User: The target is a bacterial DUF5615 domain-containing protein: MIKFLLDQNLSPKTVAFLRSLGWEAKDLRELGKSGADDHEIYELAKAGNWIFVTYDLDFSRRFMADKKLEGLILLRVHPQTVEILHPVLQDFLQKVKPEDLRGSIATLELHRYRLRKVRG

The starting binder is this antibody Fv: VH: QVQLVQSGAEVKKPGSSVKVSCKASGGTLNKHRVHWVRQAPGQGLEWMGIIFPNTGSTYYNQRFKGRVTITADESTSTAYMELSSLRSEDTAVYYCAREQDFFFDPSYLGVWGQGTLVTVSS VL: DIVMTQTPLSLSVTPGQPASISCRSSQSLEDLFGDSLLHWYLQKPGQSPQLLIYEASNRFSGVPDRFSGSGSGTDFTLKISRVEAEDVGVYYCMQTLEVPLTFGQGTKLEIK

Predicted structure:
Amino acid sequence: MIKFLLDQNLSPKTVAFLRSLGWEAKDLRELGKSGADDHEIYELAKAGNWIFVTYDLDFSRRFMADKKLEGLILLRVHPQTVEILHPVLQDFLQKVKPEDLRGSIATLELHRYRLRKVRG
Amino acid sequence: QVQLVQSGAEVKKPGSSVKVSCKASGGTLNKHRVHWVRQAPGQGLEWMGIIFPNTGSTYYNQRFKGRVTITADESTSTAYMELSSLRSEDTAVYYCAREQDFFFDPSYLGVWGQGTLVTVSS
Amino acid sequence: DIVMTQTPLSLSVTPGQPASISCRSSQSLEDLFGDSLLHWYLQKPGQSPQLLIYEASNRFSGVPDRFSGSGSGTDFTLKISRVEAEDVGVYYCMQTLEVPLTFGQGTKLEIK
């Protein structure tokens, strides 16, 4: 089953929103990992088979090339408010096949979504 | 093939508003982002904003400073652009355009309406 | 905003001869996946813009082989190997890396 781990710079309302759509989701704050560095986050997401959700482009670049994460969703939505983000997330998740998120990186912008396999 | 059919030309006074419609014919709009682009006489193209009709999510070019409102009606496959506080500089042809592909990787505008001339004069 | 600069702004070509149009962006148009989010449009006289090339180098369906696109980063080129009468109009580059989407100033192509 696909499950989401949310970076600490996302609103706590976003993890609640994903759960309201029926997804298993946690954020780093709920795991006591506020302030974790990128390596810690990477190891946590890998160990738990989490799809990591973040605004952090540098994290995404590092781990896209590495191919060790279960999956990644890079948010490039601006402004970074829940009123803008939540409709984008809902629309994307309604249309993507959950299995296609495994071993993939997705980028979400207001004007387009991209999805690309990075494992295999 | 989908065609985008826009409402007819309009003549408006400064300070008023205009609402231009864009209806899909031979298909739908509700799974595609719809953009609005304008072109002043003898000038280039200027992007105004985007809507994703099934969520109502919008983004506007800040150049228009809240004068533009883009909406959509999924039941009629019609998008609308309203520009308020009109000035003579807003005289232009207004185009709607739909992204070519369905959802993933639709970063370009493949289907365009015929354009709507809006003339702002006192 | 990403500024798009086209050169030349006007081009007069004898039928059958090649044409080349340059587009330069104020920042790289390469996305996370290495794709160039730069597209080319032709607006024929009295018509809406029509897509020619997407993502720098891919011809859109129905576009003749005489049109080709190339480039990466900040520098892009549209080439027409043999200009025909129906190619007259204004050519625009457009970027979709970031909103607001922005266009070059246009290049008017005329037959000499």
């Amino acid at each position: 089953m696909i499950k989401f781990l949310l970076d600490q710079n996302l609103s706590p309302k976003t993890v609640a929103f994903l759960r309201s759509l029926g997804w298993e989701a946690k954020d780093l704050r709920e795991l006591g990992k506020s302030g974790a560095d990128d390596h810690e986050i990477y190891e946590l997401a890998k160990a738990g088979n989490w799809i990591f959700v973040t605004y952090d482009l540098d994290f995404s670049r590092r781990f896209m090339a590495d191919k060790k994460l279960e999956g990644l969703i890079l948010l490039r939505v601006h402004p970074q408010t829940v009123e803008i983000l939540h409709p984008v997330l809902q629309d994307f998740l309604q249309k993507v096949k959950p299995e296609d998120l495994r071993g993939s990186i997705a980028t979400l912008e207001l004007h387009r979504y991209r999805l690309r396999k990075v494992r295999g | 093939q989908v065609q985008l059919v826009q409402s007819g030309a309009e003549v408006k006074k400064p300070g008023s508003s205009v609402k231009v419609s864009c209806k899909a014919s031979g298909g739908t709009l509700n799974k595609h982002r719809v953009h609005w682009v304008r072109q002043a006489p003898g000038q280039g193209l200027e992007w105004m904003g985007i809507i994703f009709p099934n969520t109502g999510s919008t983004y506007y070019n800040q150049r228009f400073k809240g004068r533009v409102t883009i909406t959509a009606d999924e039941s009629t496959s019609t998008a609308y652009m309203e520009l308020s506080s009109l000035r003579s500089e807003d005289t232009a042809v207004y185009y709607c355009a739909r992204e070519q592909d369905f959802f993933f990787d639709p970063s370009y505008l493949g289907v365009w309406g015929q354009g709507t001339l809006v003339t702002v004069s006192s | 905003d990403i500024v798009m600069t086209q050169t030349p702004l006007s081009l007069s070509v004898t039928p059958g001869q090649p044409a080349s149009i340059s587009c330069r962006s104020s920042q790289s148009l390469e996305d996370l996946f290495g794709d160039s989010l730069l597209h080319w449009y032709l607006q024929k006289p009295g018509q809406s813009p029509q897509l020619l090339i997407y993502e720098a180098s891919n011809r859109f369906s129905g576009v003749p082989d005489r049109f080709s696109g190339s480039g990466s980063g900040t520098d892009f080129t549209l080439k027409i190997s043999r200009v025909e009468a129906e190619d007259v109009g204004v050519y625009y580059c457009m970027q979709t890396l970031e909103v607001p989407l922005t266009f070059g100033q246009g290049t008017k192509l005329e037959i000499k």

Where do they meet?

Expert: The site spans helices and strands, with a loop carrying L110 and H111. The heavy chain reaches that loop and the surface around D91 and Y113, while the light chain covers M64 and the basic R112, R114 and R116. Binder residues are marked HC or LC, unmarked residues are the target's, and numbering runs sequentially along each chain. All structures and binding outcomes here are computed, not measured.

User: Call the best design so far the parent. Suppose the first trial adds HC F104D and LC L32I. Would this become a poorer binder?

Expert: No, it is predicted to be a better one, and becomes the parent. HC F104 lies against F92, V96, Y113 and L115, whereas the aspartate finds no lasting partner. In CDR-L1, LC I32 trades the leucine's contact with M64 for L57, S60 and R61. Its branching may suit that helical surface, but neither swap is tested alone.

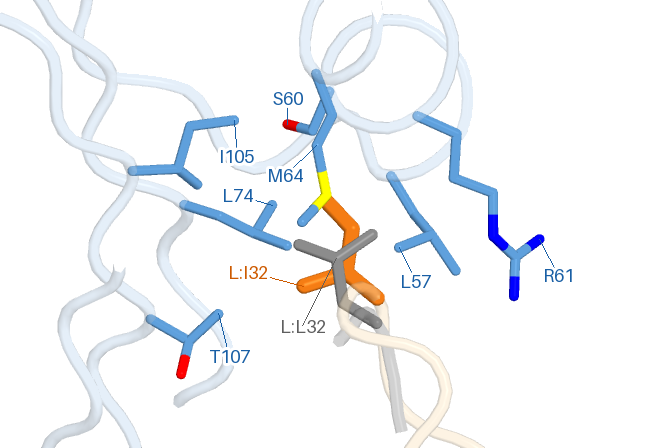
LC L32I near L57, S60, R61 and M64, with the old side chain gray, the new one orange and target residues blue. Here and below, any dashes link polar atoms that lie close in one sampled model; the text counts only contacts that most of the models share.

User: What is the expected binding outcome of HC H35Y/I50Y/S57M?

Expert: Probably unchanged binding, so the parent stays. HC H35 only grazes H111, and HC I50 rests on it; their tyrosine replacements hydrogen-bond to the backbones of H111 and L110, respectively. HC M57 keeps P87 and adds I84. Losses elsewhere, including HC F102 against K95, may offset these gains.

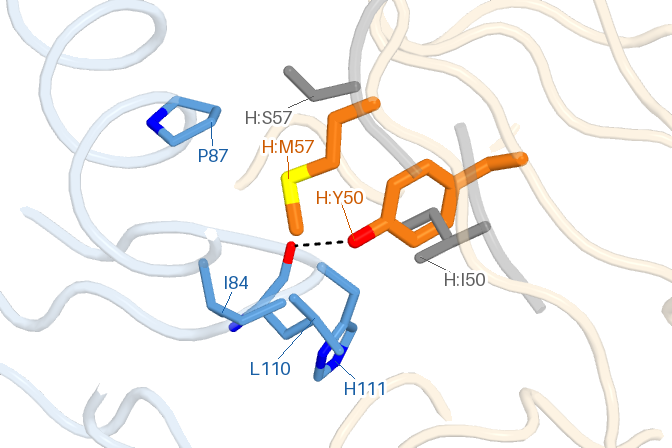
HC I50Y/S57M with I84, P87, L110 and H111.

User: How is the thermodynamic favourability of binding affected by HC I50L/N54D?

Expert: It is predicted to fall sharply. In the parent's CDR-H2, HC I50 meets H111 and HC N54 hydrogen-bonds to D91 and Q94. The variant cannot be placed reliably, so its contacts are unknown. An aspartate beside D91 could be repelled, and leucine may fit H111 differently.

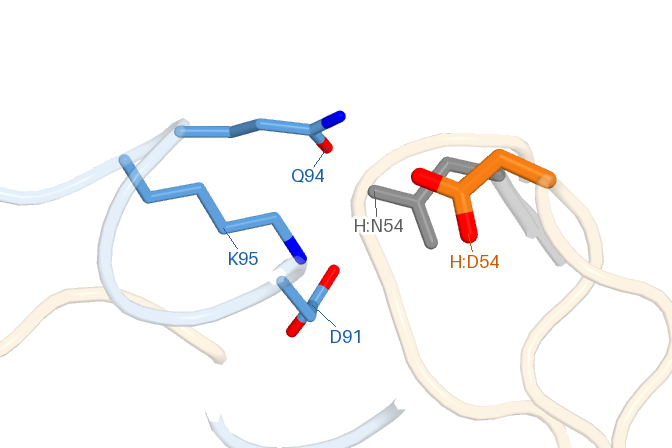
HC N54D with D91, Q94 and K95.

User: Would the variant with HC Y59F and LC I32R be preferred over the parent?

Expert: No, the parent is predicted to bind far better, and the variant's placement is uncertain. HC Y59, which leans on L110, loses its hydroxyl. LC I32, nestled against L57, S60 and R61, becomes long and positively charged. Repulsion from R61 is plausible, though either swap could be responsible.

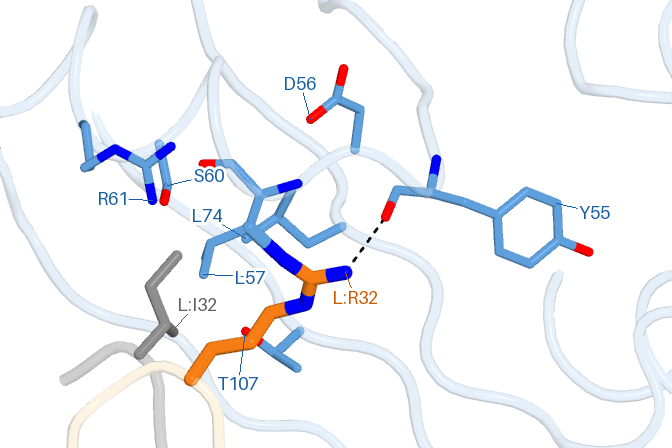
LC I32R among L57, S60, R61 and L74.

User: True or false: HC K31Y/F52T strengthens binding.

Expert: False; predicted binding gets much weaker, with no dependable model of the complex. HC K31 bonds to K95 through its own backbone, which tyrosine could in principle preserve. The HC F52 ring spans V88, D91, L110 and Y113, and threonine is probably too small to fill that space.

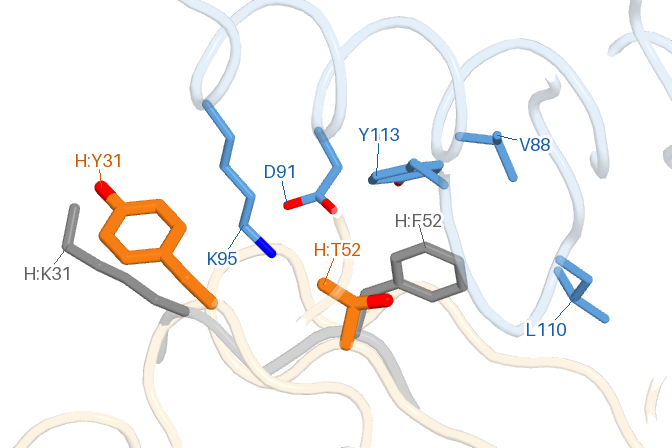
HC K31Y/F52T laid onto the parent's pose, with V88, D91, K95, L110 and Y113.

User: Suppose HC N54R/D101A/F102Y were present. Would binding be poorer?

Expert: Yes, far poorer in the prediction, and no trustworthy pose emerges. In the parent, HC N54 bonds to D91 and Q94, HC D101 has no stable target contact, and HC F102 sits against F92, K95 and Y113. Burying a hydroxyl there or reshaping CDR-H3 might be costly, but the effects cannot be separated.

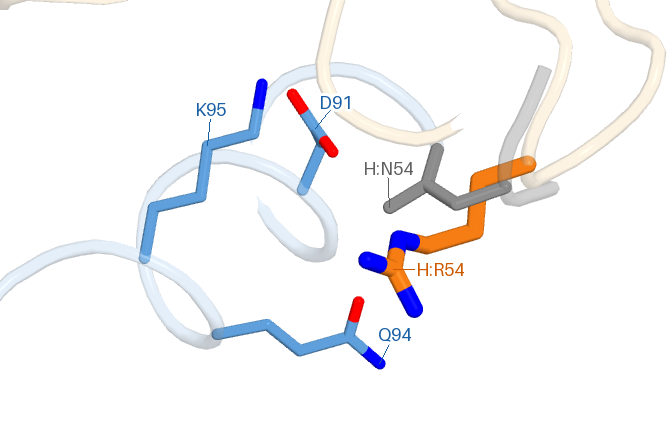
HC N54R with D91, Q94 and K95.

User: What outcome is expected from LC I32L/L101I?

Expert: Probably diminished binding. Back as leucine, LC residue 32 keeps R61 but exchanges L57 and S60 for M64 and T107. In CDR-L3, LC I101 loses the leucine's hold on H111. Both swaps merely move a branch, which suggests that shape matters as well as hydrophobicity.

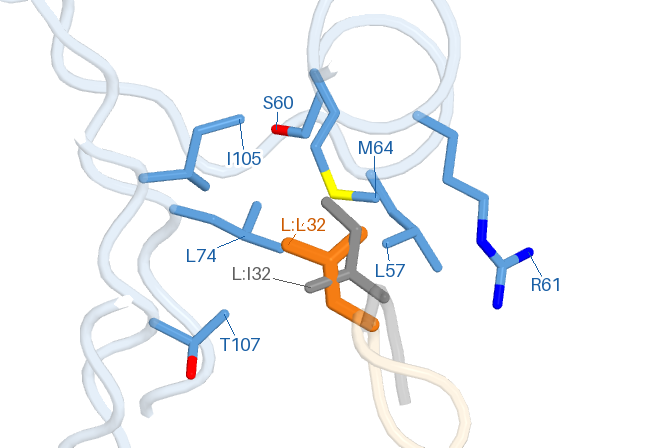
LC I32L with L57, S60, R61, M64 and T107.

User: How do HC R33I/E99Y and LC F33H together affect the favourability of binding?

Expert: As modelled, it is essentially unaffected, and the parent stays. HC I33 gives up the arginine's packing on H111, R112 and Y113, but removes a positive charge near K95. HC Y99 hydrogen-bonds to H111, which the glutamate only brushes. LC F33 covers M64, I105, T107, R114 and R116; histidine keeps just R114. The binder shifts, and gains may balance losses.

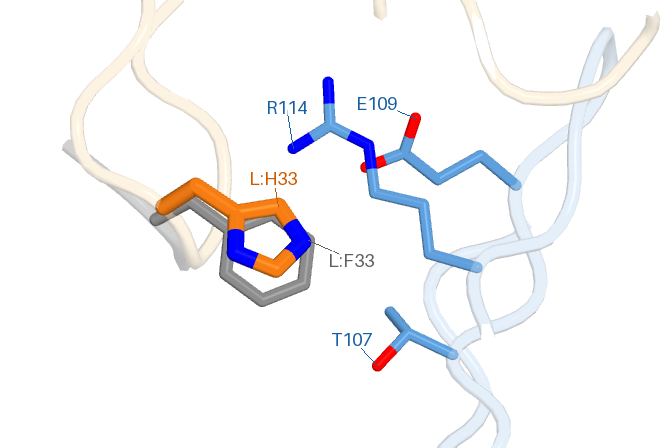
LC F33H with T107, E109 and R114, the parent laid onto the variant's pose.

User: Would HC F52Y/S57N/S107G be preferred for engaging the target?

Expert: Yes, it is predicted to bind better and becomes the parent. HC Y52 leaves V88 and Y113 but keeps a ring against D91 and L110, adding a hydrogen bond to the L110 backbone. HC N57 stays on P87, and HC G107 skims R112 where serine has no steady contact. HC D104 and HC D105 now pair backbone to backbone with Y113. Glycine's flexibility may let CDR-H3 settle along that strand, though no swap is isolated.

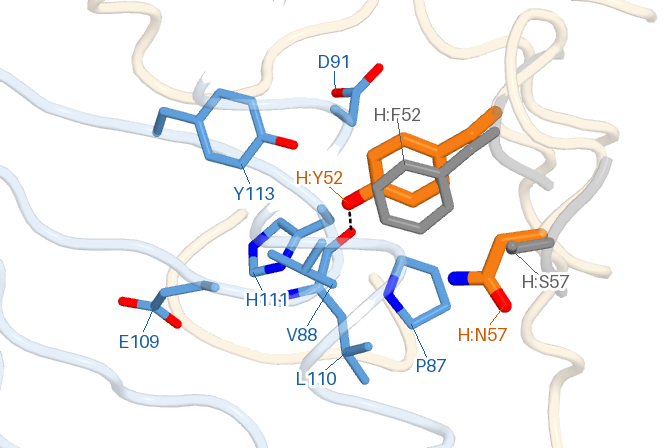
HC F52Y/S57N with P87, D91, L110 and Y113.

User: True or false: HC T58A strengthens binding.

Expert: True, computed binding improves, and the swap carries forward. Neither side chain at this CDR-H2 position steadily touches the target, so direct contacts do not explain it. Neighbouring HC Y59 gains contact with I84, perhaps through a small adjustment of the loop.

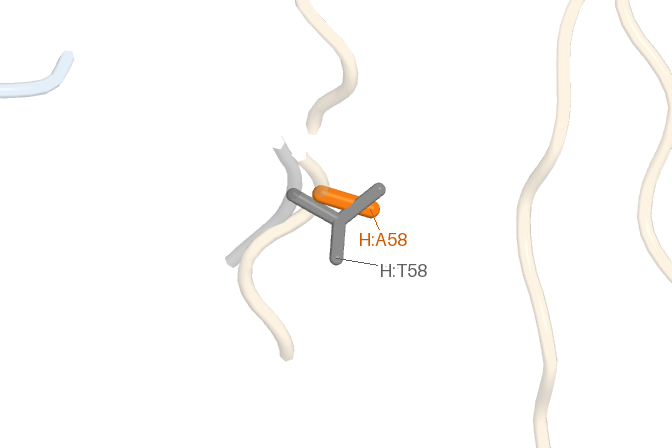
HC T58A, with no target residue near enough to draw.

User: Suppose LC L37F/E98Q/V99A were present. Would this be a poorer binder?

Expert: Yes, a poorer one is predicted. LC F37 retains R112 and adds R114, while LC Q98, like the glutamate, scarcely reaches H111. LC V99 presses on H111, but alanine only grazes it and L110. Looser packing at this loop may outweigh the added ring.

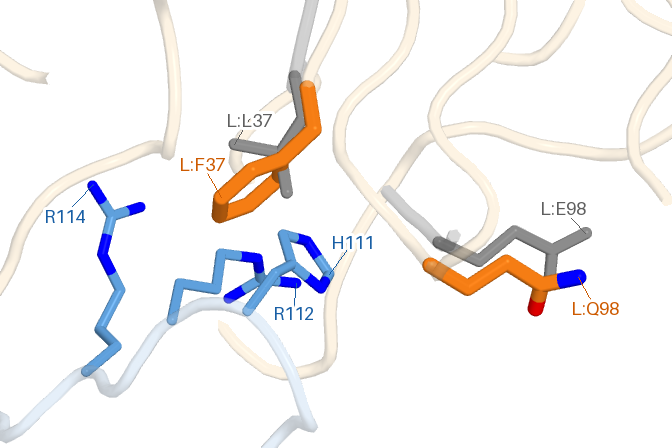
LC L37F/E98Q with H111, R112 and R114.

User: What is the expected outcome of HC F103R/P106D with LC E98N?

Expert: Probably greatly diminished binding. HC F103 fills the hydrophobic patch of F92, V96, Y113 and L115; arginine abandons it and lies near the like-charged R116. The other two positions, formerly marginal, gain partners: HC D106 bonds to R112 and forms a salt bridge with R114, and LC N98 bonds to R76. These apparently cannot replace the aromatic packing and the lost backbone pairing of HC D104 with Y113.

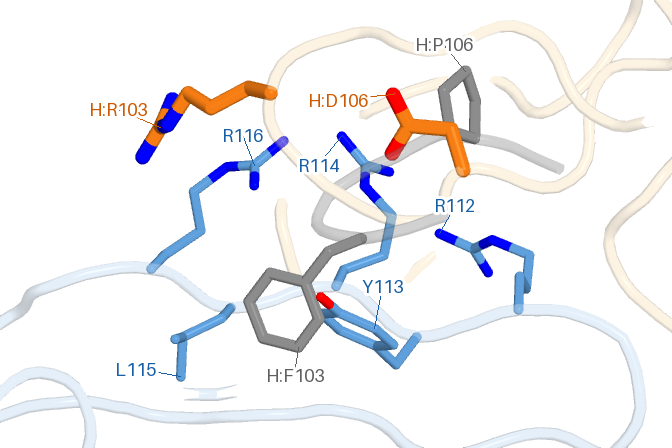
HC F103R/P106D with R112 through R116, the parent laid onto the variant's pose.

User: How does LC F33E/V99Y affect the thermodynamic favourability of binding?

Expert: It drops steeply in the prediction. LC E33 forms salt bridges with R114 and R116 but loses the ring's contacts with M64, I105 and T107. LC Y99 meets I84 and L110 instead of H111. The binder shifts, breaking the bond from HC Y52 to L110. Charge pairing seems insufficient to repay the disturbed packing.

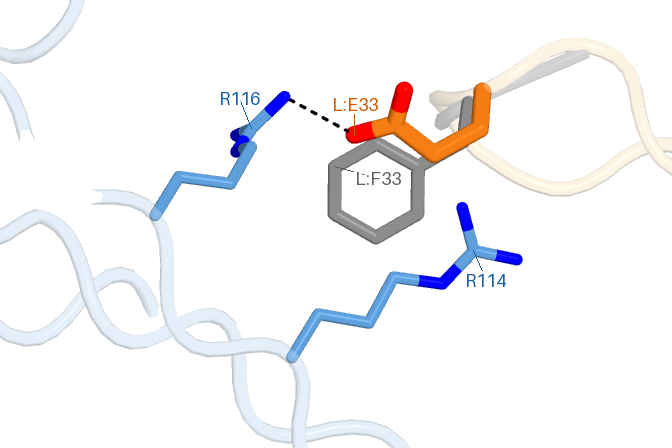
LC F33E with R114 and R116, the parent laid onto the variant's pose.

User: Would HC R33I with LC I32P be preferred over the parent?

Expert: No, the parent is expected to bind better. HC I33 still touches H111 but loses the arginine's bond to that backbone and its salt bridge with D91. LC P32 keeps L57 while trading R61 and M64 for L74 and R76. HC F103 also slips off Y113 and L115. HC R33I appears in an earlier neutral trial, so rigid proline is a suspect, although the parent differs.

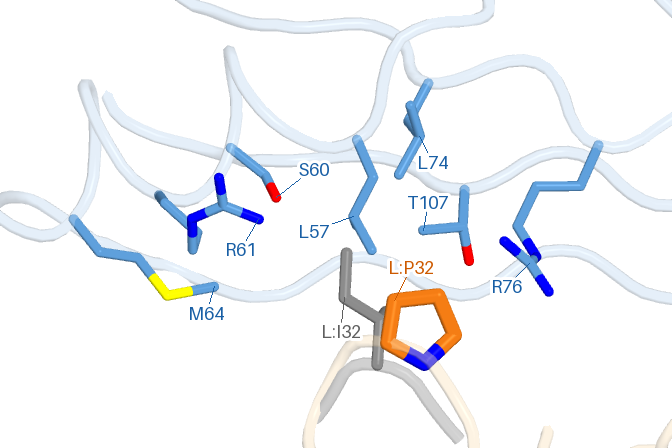
LC I32P with L57, R61, M64, L74 and R76.

User: True or false: HC N54R/D105S strengthens binding.

Expert: True, modelled binding improves, making this the parent. HC R54 keeps the bond to Q94 but not D91, and HC S105 preserves the backbone pairing with Y113. LC D31 gains a salt bridge with R112, which may help, though the contacts offer no clear explanation. HC N54R also belongs to a much poorer variant above, so its companions or parent evidently matter.

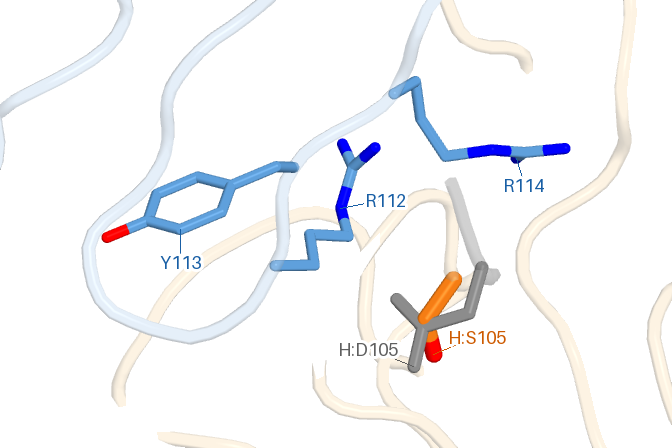
HC D105S with R112, Y113 and R114.

User: Suppose LC T96W were present. Would binding suffer?

Expert: Yes, it is predicted to weaken. The LC T96 backbone bonds to H111 and R112. Tryptophan keeps the H111 bond and packs there, but loses R112. The HC D104 salt bridge with R114 and the HC S105 pairing with Y113 also disappear, suggesting that the bulky ring displaces CDR-H3.

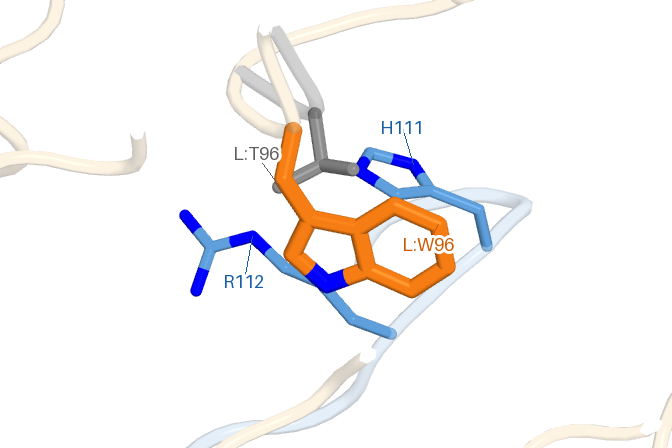
LC T96W with H111 and R112.

User: What is the expected outcome of HC H35P/Y59F with LC F33I?

Expert: Probably much weaker binding, with no reliable structure to show new contacts. Proline could distort the backbone at HC H35, which hardly touches H111. HC Y59, against I84 and L110, again loses its hydroxyl, and isoleucine may not cover the broad surface beneath LC F33. Any of these could contribute.

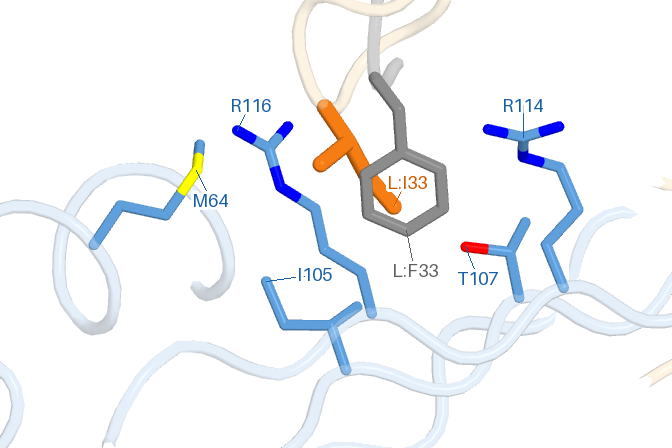
LC F33I with M64, I105, T107, R114 and R116.

User: Which design ranks best overall?

Expert: The one carrying HC F52Y/N54R/S57N/T58A/F104D/D105S/S107G and LC L32I. It has a confidently modelled interface and is predicted to bind far better than the start: VH: QVQLVQSGAEVKKPGSSVKVSCKASGGTLNKHRVHWVRQAPGQGLEWMGIIYPRTGNAYYNQRFKGRVTITADESTSTAYMELSSLRSEDTAVYYCAREQDFFDSPGYLGVWGQGTLVTVSS VL: DIVMTQTPLSLSVTPGQPASISCRSSQSLEDIFGDSLLHWYLQKPGQSPQLLIYEASNRFSGVPDRFSGSGSGTDFTLKISRVEAEDVGVYYCMQTLEVPLTFGQGTKLEIK

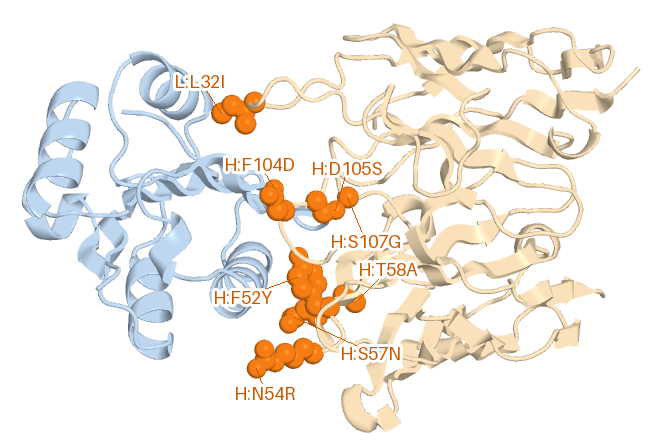
The final complex, target pale blue and binder pale orange, with side chains that differ from the start as orange spheres.

User: What does this target want from a binder?

Expert: The predictions favour aromatic packing on both sides of the strand from R112 to R116: HC F103 against F92, V96, Y113 and L115, and LC F33 against M64, I105 and T107. HC D104 and HC S105 pair with the strand's backbone, while acidic LC D31, LC D35, LC E55 and HC D104 meet its arginines.

They also favour branched LC I32 against L57 and R61, a ring that can hydrogen-bond at HC Y52, and HC Y59 over I84 and L110. Around H111, medium aliphatic side chains suit HC I50, LC V99 and LC L101. Alanine is preferred to threonine at HC 58.

The clearest thing to avoid is tryptophan at LC 96. Combined swaps argue, less certainly, against charge at HC 103, LC 32 or LC 33, aspartate at HC 54, a small residue at HC 52, and removing the HC Y59 hydroxyl. Overall, the predictions favour polar bonds that leave the hydrophobic packing and backbone pairing intact.